# Shaping a nanobody against a Sphingopyxis TNase-like protein

How does a binder grip a surface made largely of exposed strands? Such a site offers backbone groups that need well-aligned hydrogen bond partners, beside a mixture of greasy and charged side chains. Covering the greasy ones is favorable, but burying a polar group without a partner is costly. We meet this problem in a TNase-like domain-containing protein from Sphingopyxis, approached here with a nanobody (VHH). The structures are computed, and every effect on binding is a judgment drawn from a predicted interface rather than a measurement.

Target sequence: MHVIDGDSLTVRQDDAVLTIRLTGLDAVEYRQDCARAAGGGRWTCGREARTALERLAGGGPLHCDLTAKDAYHRTLATCRTLPFPEGIDLSAEMVRQGWAVATDGAYPVEEAEAQAKRRGIWQGDFVRPADWRATHERPATALTAPRPDE

Starting nanobody: QVQLQESGGGLVQAGGSLRLSCATSTHIDDNYFVAWFRQAPGKEREFVAVLFGSGGSTDYANSVKNRFTISRDNAKNTVYLQMNSLKPEDTAVYYCAAASPRGGTIGRGEVGNWGQGTQVTVSS

Computed backbone of the complex, before any changes:
């Protein structure tokens, strides 16, 4: 298993290698930074979000409900640390800890908690991940090997 | 676009070893993953091994675990498959594939950047 960023991971399942996009959230992008609480400067919230997902996933087996594929053929899924309804829902916990905004009406309680407690990205100002992508993301080259910093 | 070139295939007796290479035309970033698949005559293409991005974690099909080792030499832009204790059932065309993390799925007919393949034949 390999965590890519705060809402994506690559797993092996049987005879396939899958890139999973977790549903219901939009995590800060890997290269994104955020503002700390007033007077605290900026911090690498995107890298910390990836680390948070790595910690939650724990390197063990995940239990995912696969739903669809996106435009890049990534598998859309909800993933848990134990079979549904047990364990930790990774999307819900990433939102609750303040690494992601909730999307599509998912996880409103978790988002409200993160905001109220000023967790993670909610401690200061941040650009919403969709807006950050609109101004920073290069055109997709899914099977091309561009330089890492492009 | 990255071009992939497999090499190192050939004829070997059962119990023998081969090392396959998957060379790329340019440097592959550490977040790309590289996988080996194989296809025997009359069978579907099956997973063999994967080397995930940074950190170098690996996974293997049960049929090859503890006999095959996938590795990477970034200086040479090459991924290797070391195959030991070869068996006749390992006879197949071996393919490497590389994809970025945003490239979706590699597998049976899913999108992937494949090499041309290299034949491995294991005689009894």
């Amino acid at each position: 298993m390999h965590v890519i960023d705060g809402d994506s991971l690559t797993v092996r399942q049987d005879d396939a290698v899958l890139t999973i996009r977790l549903t219901g959230l939009d995590a800060v992008e890997y290269r994104q930074d955020c503002a700390r609480a007033a007077g605290g400067g900026r911090w690498t919230c995107g890298r910390e979000a990836r680390t948070a997902l790595e910690r939650l996933a724990g390197g063990g087996p995940l239990h995912c409900d696969l739903t669809a594929k996106d435009a890049y053929h990534r598998t859309l899924a909800t993933c848990r640390t134990l079979p549904f309804p047990e364990g930790i829902d990774l999307s819900a916990e990433m939102v609750r800890q303040g690494w992601a905004v909730a999307t599509d009406g998912a996880y409103p309680v978790e988002e409200a908690e993160a905001q109220a407690k000023r967790r993670g990205i909610w401690q200061g100002d941040f650009v919403r991940p969709a807006d950050w992508r609109a101004t920073h993301e290069r055109p997709a080259t899914a099977l091309t090997a561009p330089r890492p910093d492009e | 676009q990255v071009q992939l070139q497999e090499s190192g295939g050939g004829l070997v007796q059962a119990g023998g070893s081969l090392r396959l290479s998957c060379a790329t035309s340019t440097h592959i970033d550490d977040n790309y993953f590289v996988a080996w698949f194989r296809q025997a005559p009359g069978k579907e293409r099956e997973f063999v091994a994967v080397l995930f991005g940074s950190g170098g974690s690996t996974d293997y099909a049960n049929s090859v675990k503890n006999r095959f080792t996938i590795s990477r030499d970034n200086a040479k832009n090459t991924v290797y498959l070391q195959m030991n204790s070869l068996k006749p059932e390992d006879t197949a065309v071996y393919y490497c594939a590389a994809a970025s993390p945003r490239g979706g799925t590699i597998g049976r007919g899913e999108v992937g950047n494949w090499g041309q393949g290299t034949q491995v034949t294991v005689s009894s």

Numbering runs sequentially along each chain, without an antibody numbering scheme. Replacements are always in the binder, and each step is made on, and compared with, the best design so far.

At the start, the binder's Phe33, Phe47, Val50 and Phe52 cover a target patch that includes Thr10 and Val17, while binder Asp59 forms a salt bridge with target Arg12. In CDR3, Gly104 and Ile106 make backbone hydrogen bonds with the target strand carrying Val17 and Thr19.

## Step 1: G53D and G104H

With G53D in CDR2 and G104H in CDR3, the nanobody is predicted to bind worse. Gly53 only grazes the target's His2, but Gly104 hydrogen-bonds through its backbone to target Thr19. The variant cannot be placed with confidence. A histidine may crowd the paired backbones, although the new aspartate could also be responsible. Both glycines stay.

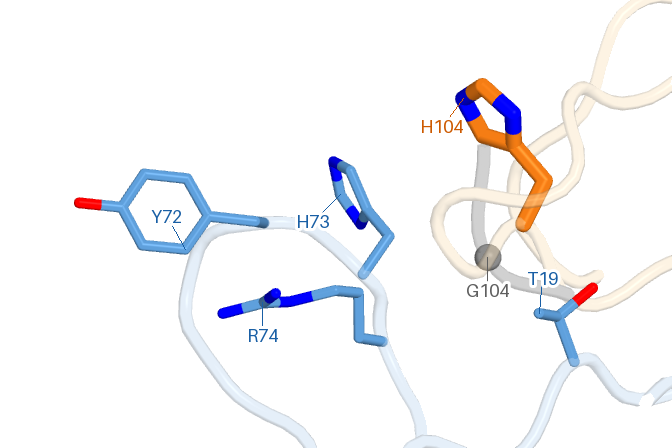
G104H near target Thr19, Tyr72, His73 and Arg74, with the old side chain gray, the new one orange and target residues blue. Only one of the repeated predictions is pictured each time, with dashes for its possible hydrogen bonds; only those that persist from model to model count as bonds in the text.

## Step 2: P101D and G104A

The predicted effect of P101D and G104A, both in CDR3, is negative. Pro101 rests against the target's Ile4 and, like Gly104, offers a backbone hydrogen bond to Thr19. No reliable pose emerges. Aspartate is a poor partner for isoleucine, and even a methyl group may be awkward at 104, but these explanations cannot be separated. Neither replacement is kept.

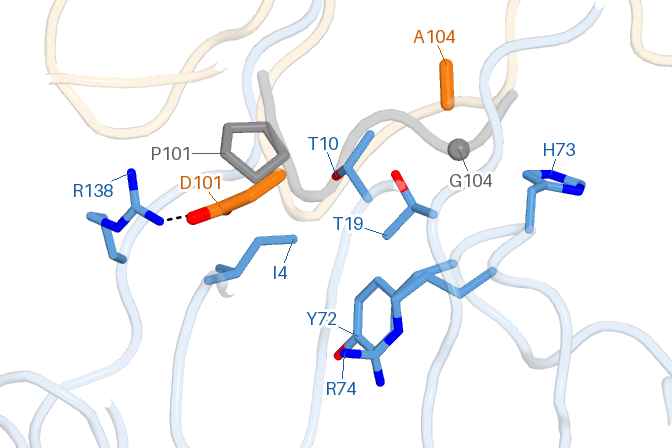
P101D and G104A with target Ile4, Thr10, Thr19 and nearby residues.

## Step 3: G53A

Predicted affinity rises with G53A alone. Like the glycine, this CDR2 alanine only brushes target His2, so the direct contacts do not explain the gain. Elsewhere, binder Arg102 no longer lies close to the similarly charged target Arg138. Alanine may restrain the loop and subtly shift the fit. This becomes the best design so far.

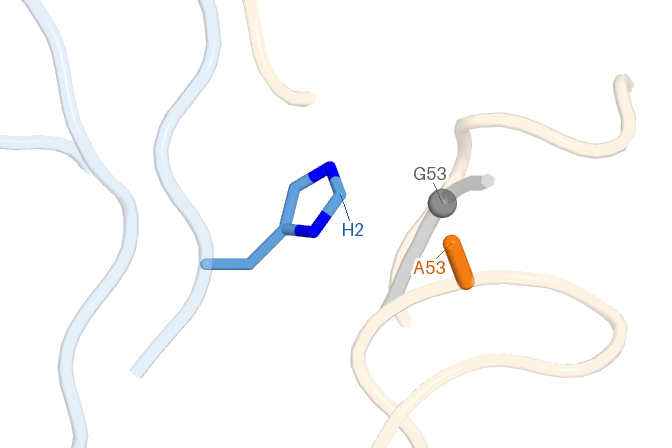
G53A beside target His2.

## Step 4: Y32R and G104I

Combining Y32R in CDR1 with G104I in CDR3 makes predicted affinity fall sharply. Before the change, Tyr32 hydrogen-bonds to the backbone of target Pro146, and Gly104 pairs with Thr19. Afterward the pose is uncertain. Histidine, alanine and isoleucine at 104 all accompany losses, suggesting a need for glycine, though each comes with a second replacement. The pair is discarded.

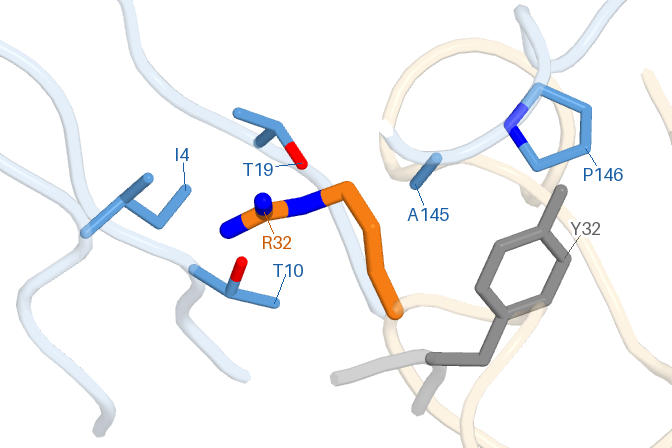
Y32R laid onto the earlier design's pose, with target Ile4, Thr10, Thr19, Ala145 and Pro146.

## Step 5: F33L and R102D

The design carrying F33L in CDR1 and R102D in CDR3 is predicted to bind much worse. Phe33 lies against target Thr10 and Val17, while Arg102 now sits near another positive charge, target Arg147. Reversing the binder's charge looks attractive on paper, yet no dependable complex results. Losing the broad aromatic ring may outweigh any benefit, or aspartate may itself fit badly. We keep Phe33 and Arg102.

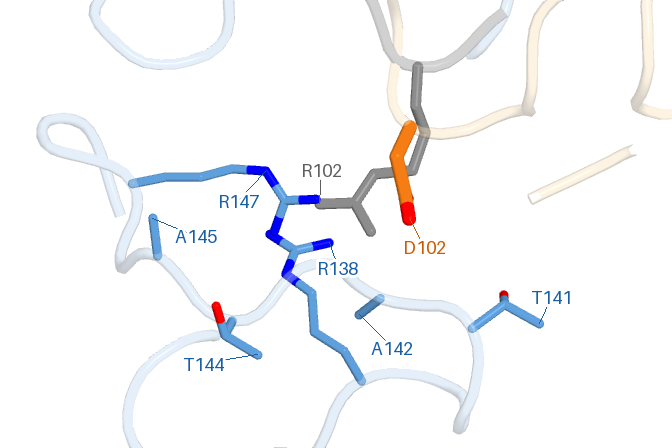
R102D near target Arg138, Thr144, Ala145 and Arg147.

## Step 6: G107P

G107P, in CDR3, has a strongly negative predicted effect. Gly107 makes only glancing contact with target Asp15 and Ala16, but it directly follows Ile106, whose backbone pairs with target Val17. Proline restricts backbone angles and lacks an amide hydrogen, so it plausibly distorts this segment. The variant has no trustworthy pose, and glycine remains.

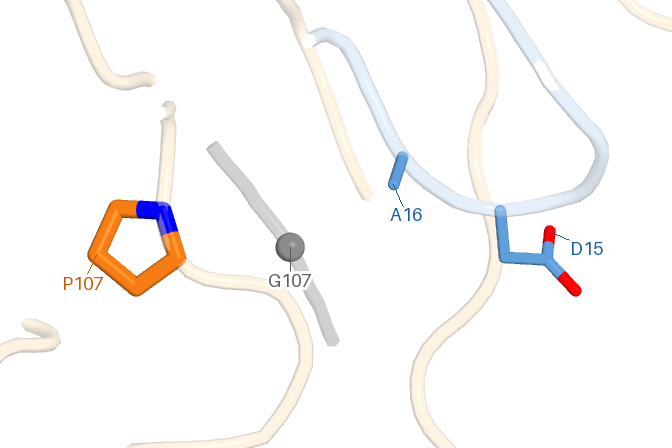
G107P laid onto the earlier design's pose, beside target Asp15 and Ala16.

## Step 7: F52M and D59Q

Predicted affinity is far lower after the CDR2 replacements F52M and D59Q. Phe52 spans target Met1, His2, Thr10 and Val11, and Asp59 pairs its charge with target Arg12. Methionine lacks the flat ring, and neutral glutamine cannot form a salt bridge. Either loss could explain why the variant finds no convincing placement. Neither goes forward.

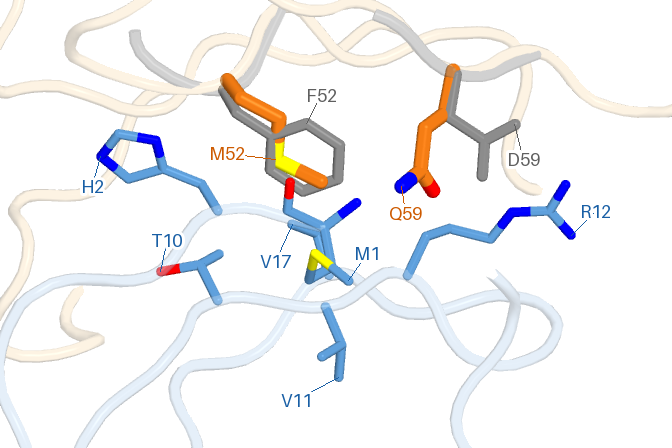
F52M and D59Q laid onto the earlier design's pose, with target Met1, His2, Thr10, Val11 and Arg12.

## Step 8: D29W and S57Y

D29W in CDR1 and S57Y in CDR2 together send predicted affinity steeply down. Asp29 just reaches target Ala145, and Ser57 just reaches target Met1. Such slight contacts do not account for the loss of a credible pose. Perhaps one of the large rings has no room at the rim. Both replacements are dropped.

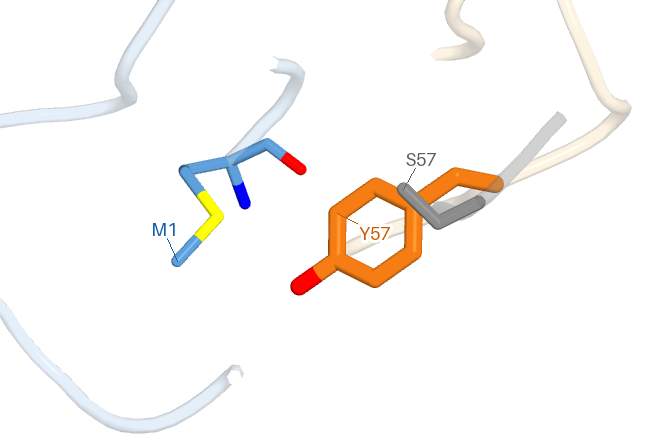
S57Y laid onto the earlier design's pose, next to target Met1.

## Step 9: N31D and S57N

With N31D in CDR1 and S57N in CDR2, the binder is predicted to bind better. Position 31 has no consistent target contact before or after. Asn57, however, turns serine's faint touch into a hydrogen bond with the backbone of target Met1, and binder Arg102 gains packing against target Arg147. The longer reach of the amide is a plausible cause, though it is not tested alone. Both replacements join the best design so far.

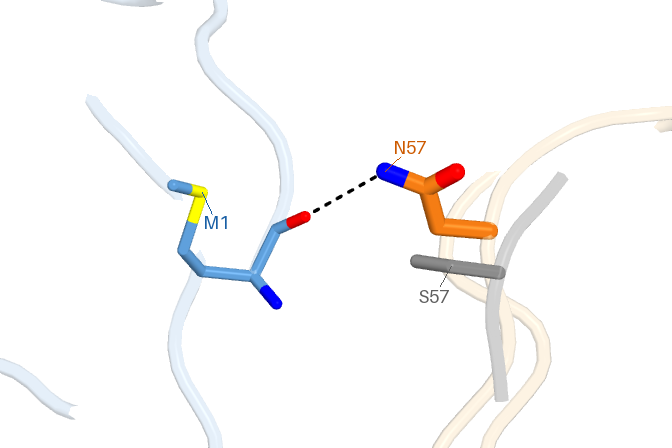
S57N beside target Met1.

## Step 10: Y32I and V50N

The predicted effect of Y32I in CDR1 and V50N in CDR2 is strongly negative. Tyr32 has no persistent target contact by this stage, whereas Val50 sits against target Val17. The variant's position is unresolved. Putting a polar amide into a hydrophobic contact is the likelier problem, although Tyr32 might support its own loop. We retain both original residues.

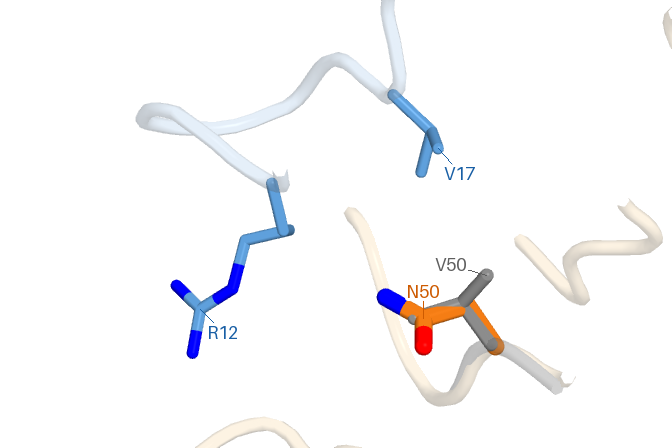
V50N laid onto the earlier design's pose, near target Arg12 and Val17.

## Step 11: G103N and T105Y

Predicted affinity is higher with G103N and T105Y in CDR3. Gly103 only skims target Thr19, Tyr72, His73 and Arg74; asparagine hydrogen-bonds to the Tyr72 backbone and leans on Arg74. Thr105 contacts target Leu18, while tyrosine covers both Leu18 and Ala16, and binder Arg108 loses its contact with Ala16. Either the new hydrogen bond or the wider hydrophobic cover could drive the gain. Both are carried forward.

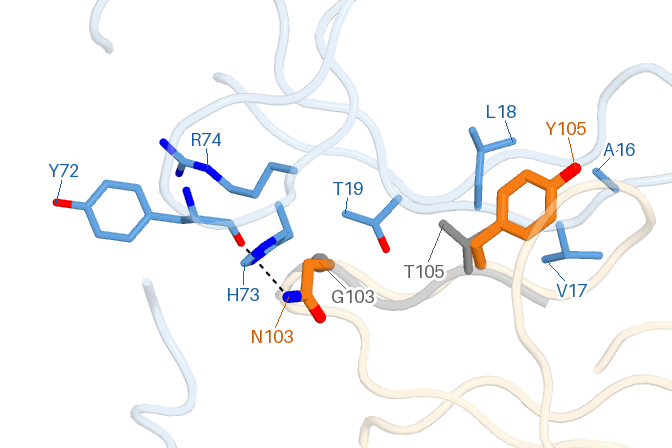
G103N and T105Y with target Ala16, Leu18, Tyr72, Arg74 and their neighbors.

## Step 12: S54G

S54G, in CDR2, leaves predicted affinity essentially unchanged. Ser54 has no regular partner on the target. Glycine comes lightly against target His2, and binder Ala53 gains a backbone hydrogen bond to that histidine. Extra flexibility may offset the new bond. Serine stays.

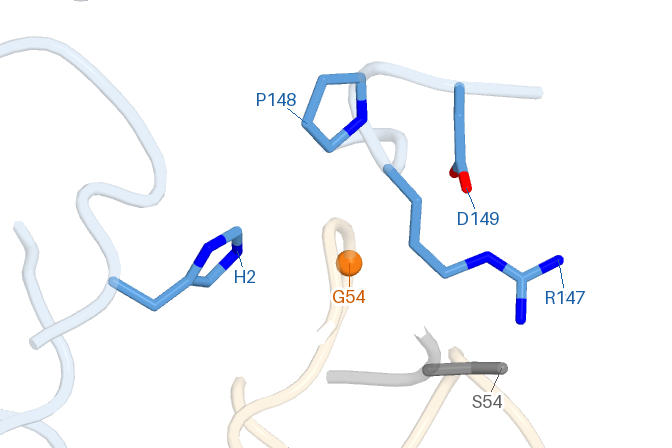
S54G with the old binder laid onto the new pose, near target His2, Arg147, Pro148 and Asp149.

## Step 13: V50D and P101S

Introducing V50D in CDR2 and P101S in CDR3 lowers predicted affinity greatly. Val50 contacts target Val17, and Pro101 contacts target Ile4 while bonding to Thr19. Both become polar, and the complex can no longer be modeled reliably. Together with step 10, this suggests that Val17 needs a nonpolar neighbor, though serine may contribute to the loss. The pair is set aside.

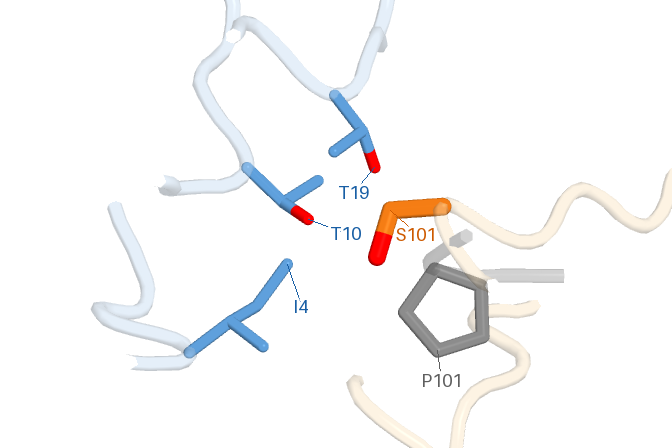
P101S laid onto the earlier design's pose, with target Ile4, Thr10 and Thr19.

## Step 14: N57M and E110Q

The variant with N57M in CDR2 and E110Q in CDR3 is predicted to bind worse. Methionine loses the hydrogen bond from Asn57 to the target's Met1 backbone and finds no lasting contact instead. Position 110 makes no stable contact in either form. Binder Arg108 gains a backbone hydrogen bond with target Asp15, apparently too little to compensate. The result supports, without proving, a role for Asn57, and neither replacement is adopted.

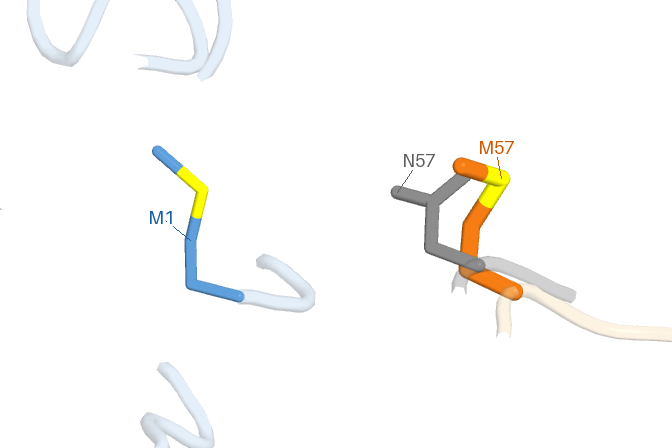
N57M next to target Met1.

## Step 15: F52L and Y105N

Predicted affinity falls a long way with F52L in CDR2 and Y105N in CDR3. These remove two rings, one covering target Met1, His2, Thr10 and Val11, the other Ala16 and Leu18. No clear binding pose remains. Leucine, like methionine earlier, may be unable to match the flat surface of Phe52, and asparagine offers little to a greasy patch. Both aromatics are retained.

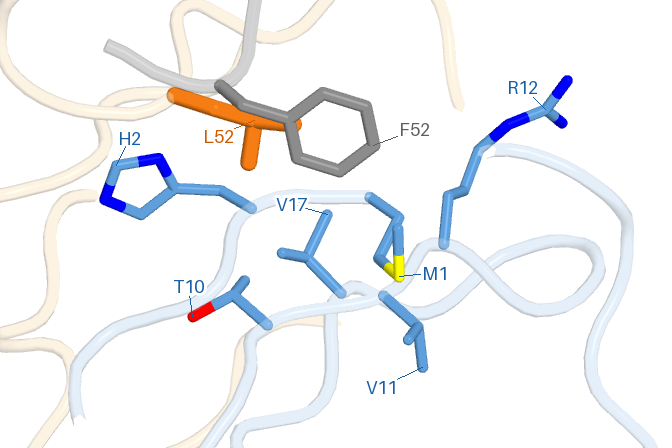
F52L among target Met1, His2, Thr10, Val11, Arg12 and Val17.

## Step 16: R102K and Y105F

The predicted effect of R102K and Y105F, both in CDR3, is neutral. Arg102 lies against target Pro146 and Arg147 and hydrogen-bonds to the Arg147 backbone; lysine gives this up and merely brushes Thr19 and Arg74. Phe105 covers Ala16 and Leu18 as tyrosine does. Unless the effects cancel, both the arginine's contacts and the tyrosine's hydroxyl seem dispensable. The best design so far stands.

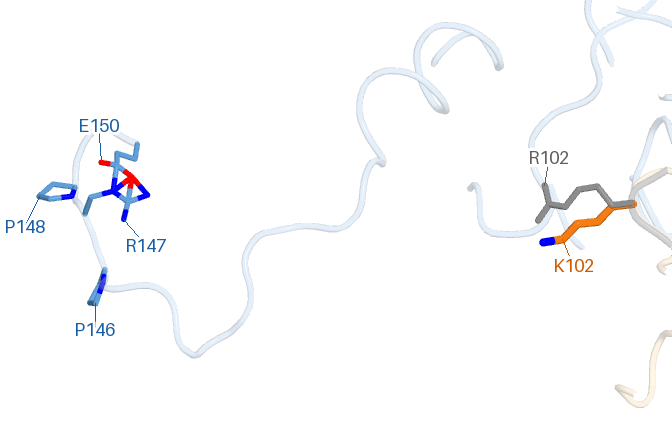
R102K near target Pro146, Arg147, Pro148 and Glu150.

## Step 17: P101V

Predicted affinity holds about level with P101V in CDR3. Valine preserves the backbone hydrogen bond to target Thr19 but loses the contact with Ile4, while binder Phe33 gains one with target Leu18. The proline ring is apparently not essential, so the losses in steps 2 and 13 may reflect polarity at 101 or the accompanying replacements. Proline is kept.

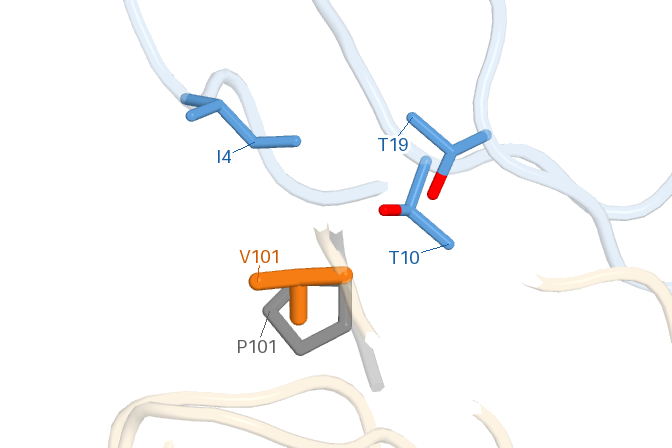
P101V with target Ile4, Thr10 and Thr19.

## The resulting design

The overall best is the design from step 11, carrying N31D, G53A, S57N, G103N and T105Y. It is predicted to bind far better than the starting nanobody, although confidence in its modeled interface is only moderate.

Final nanobody: QVQLQESGGGLVQAGGSLRLSCATSTHIDDDYFVAWFRQAPGKEREFVAVLFASGGNTDYANSVKNRFTISRDNAKNTVYLQMNSLKPEDTAVYYCAAASPRNGYIGRGEVGNWGQGTQVTVSS

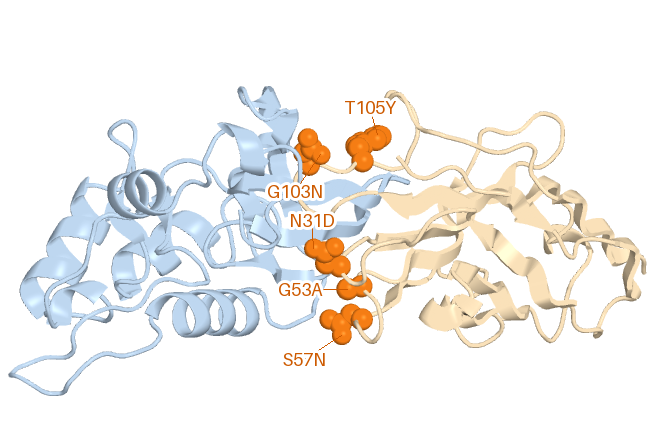
The whole final complex, with the target pale blue, the binder pale orange and side chains that differ from the start as orange spheres.

## What this target wants

The predictions favor a CDR3 that pairs its backbone with the target strand, binder Gly104 with Thr19 and Ile106 with Val17. Around this they favor nonpolar cover: binder Phe33, Phe47 and Val50 against Val17, Phe52 over Met1, His2, Thr10 and Val11, and tyrosine or phenylalanine at 105 over Ala16 and Leu18. Proline or valine serves at 101, and alanine is preferred to glycine at 53.

At the edges, the favored designs supply specific polar partners: binder Asp59 for target Arg12, and asparagines at 57 and 103 for the backbones of Met1 and Tyr72. Position 102 accepts arginine or lysine.

The predictions argue most directly against proline at 107. With less certainty, because the evidence comes from paired replacements, they discourage any side chain at 104, polar residues at 50 or 101, loss of the rings at 33 or 52, removal of the charge at 59, and bulky aromatics at 29 or 57.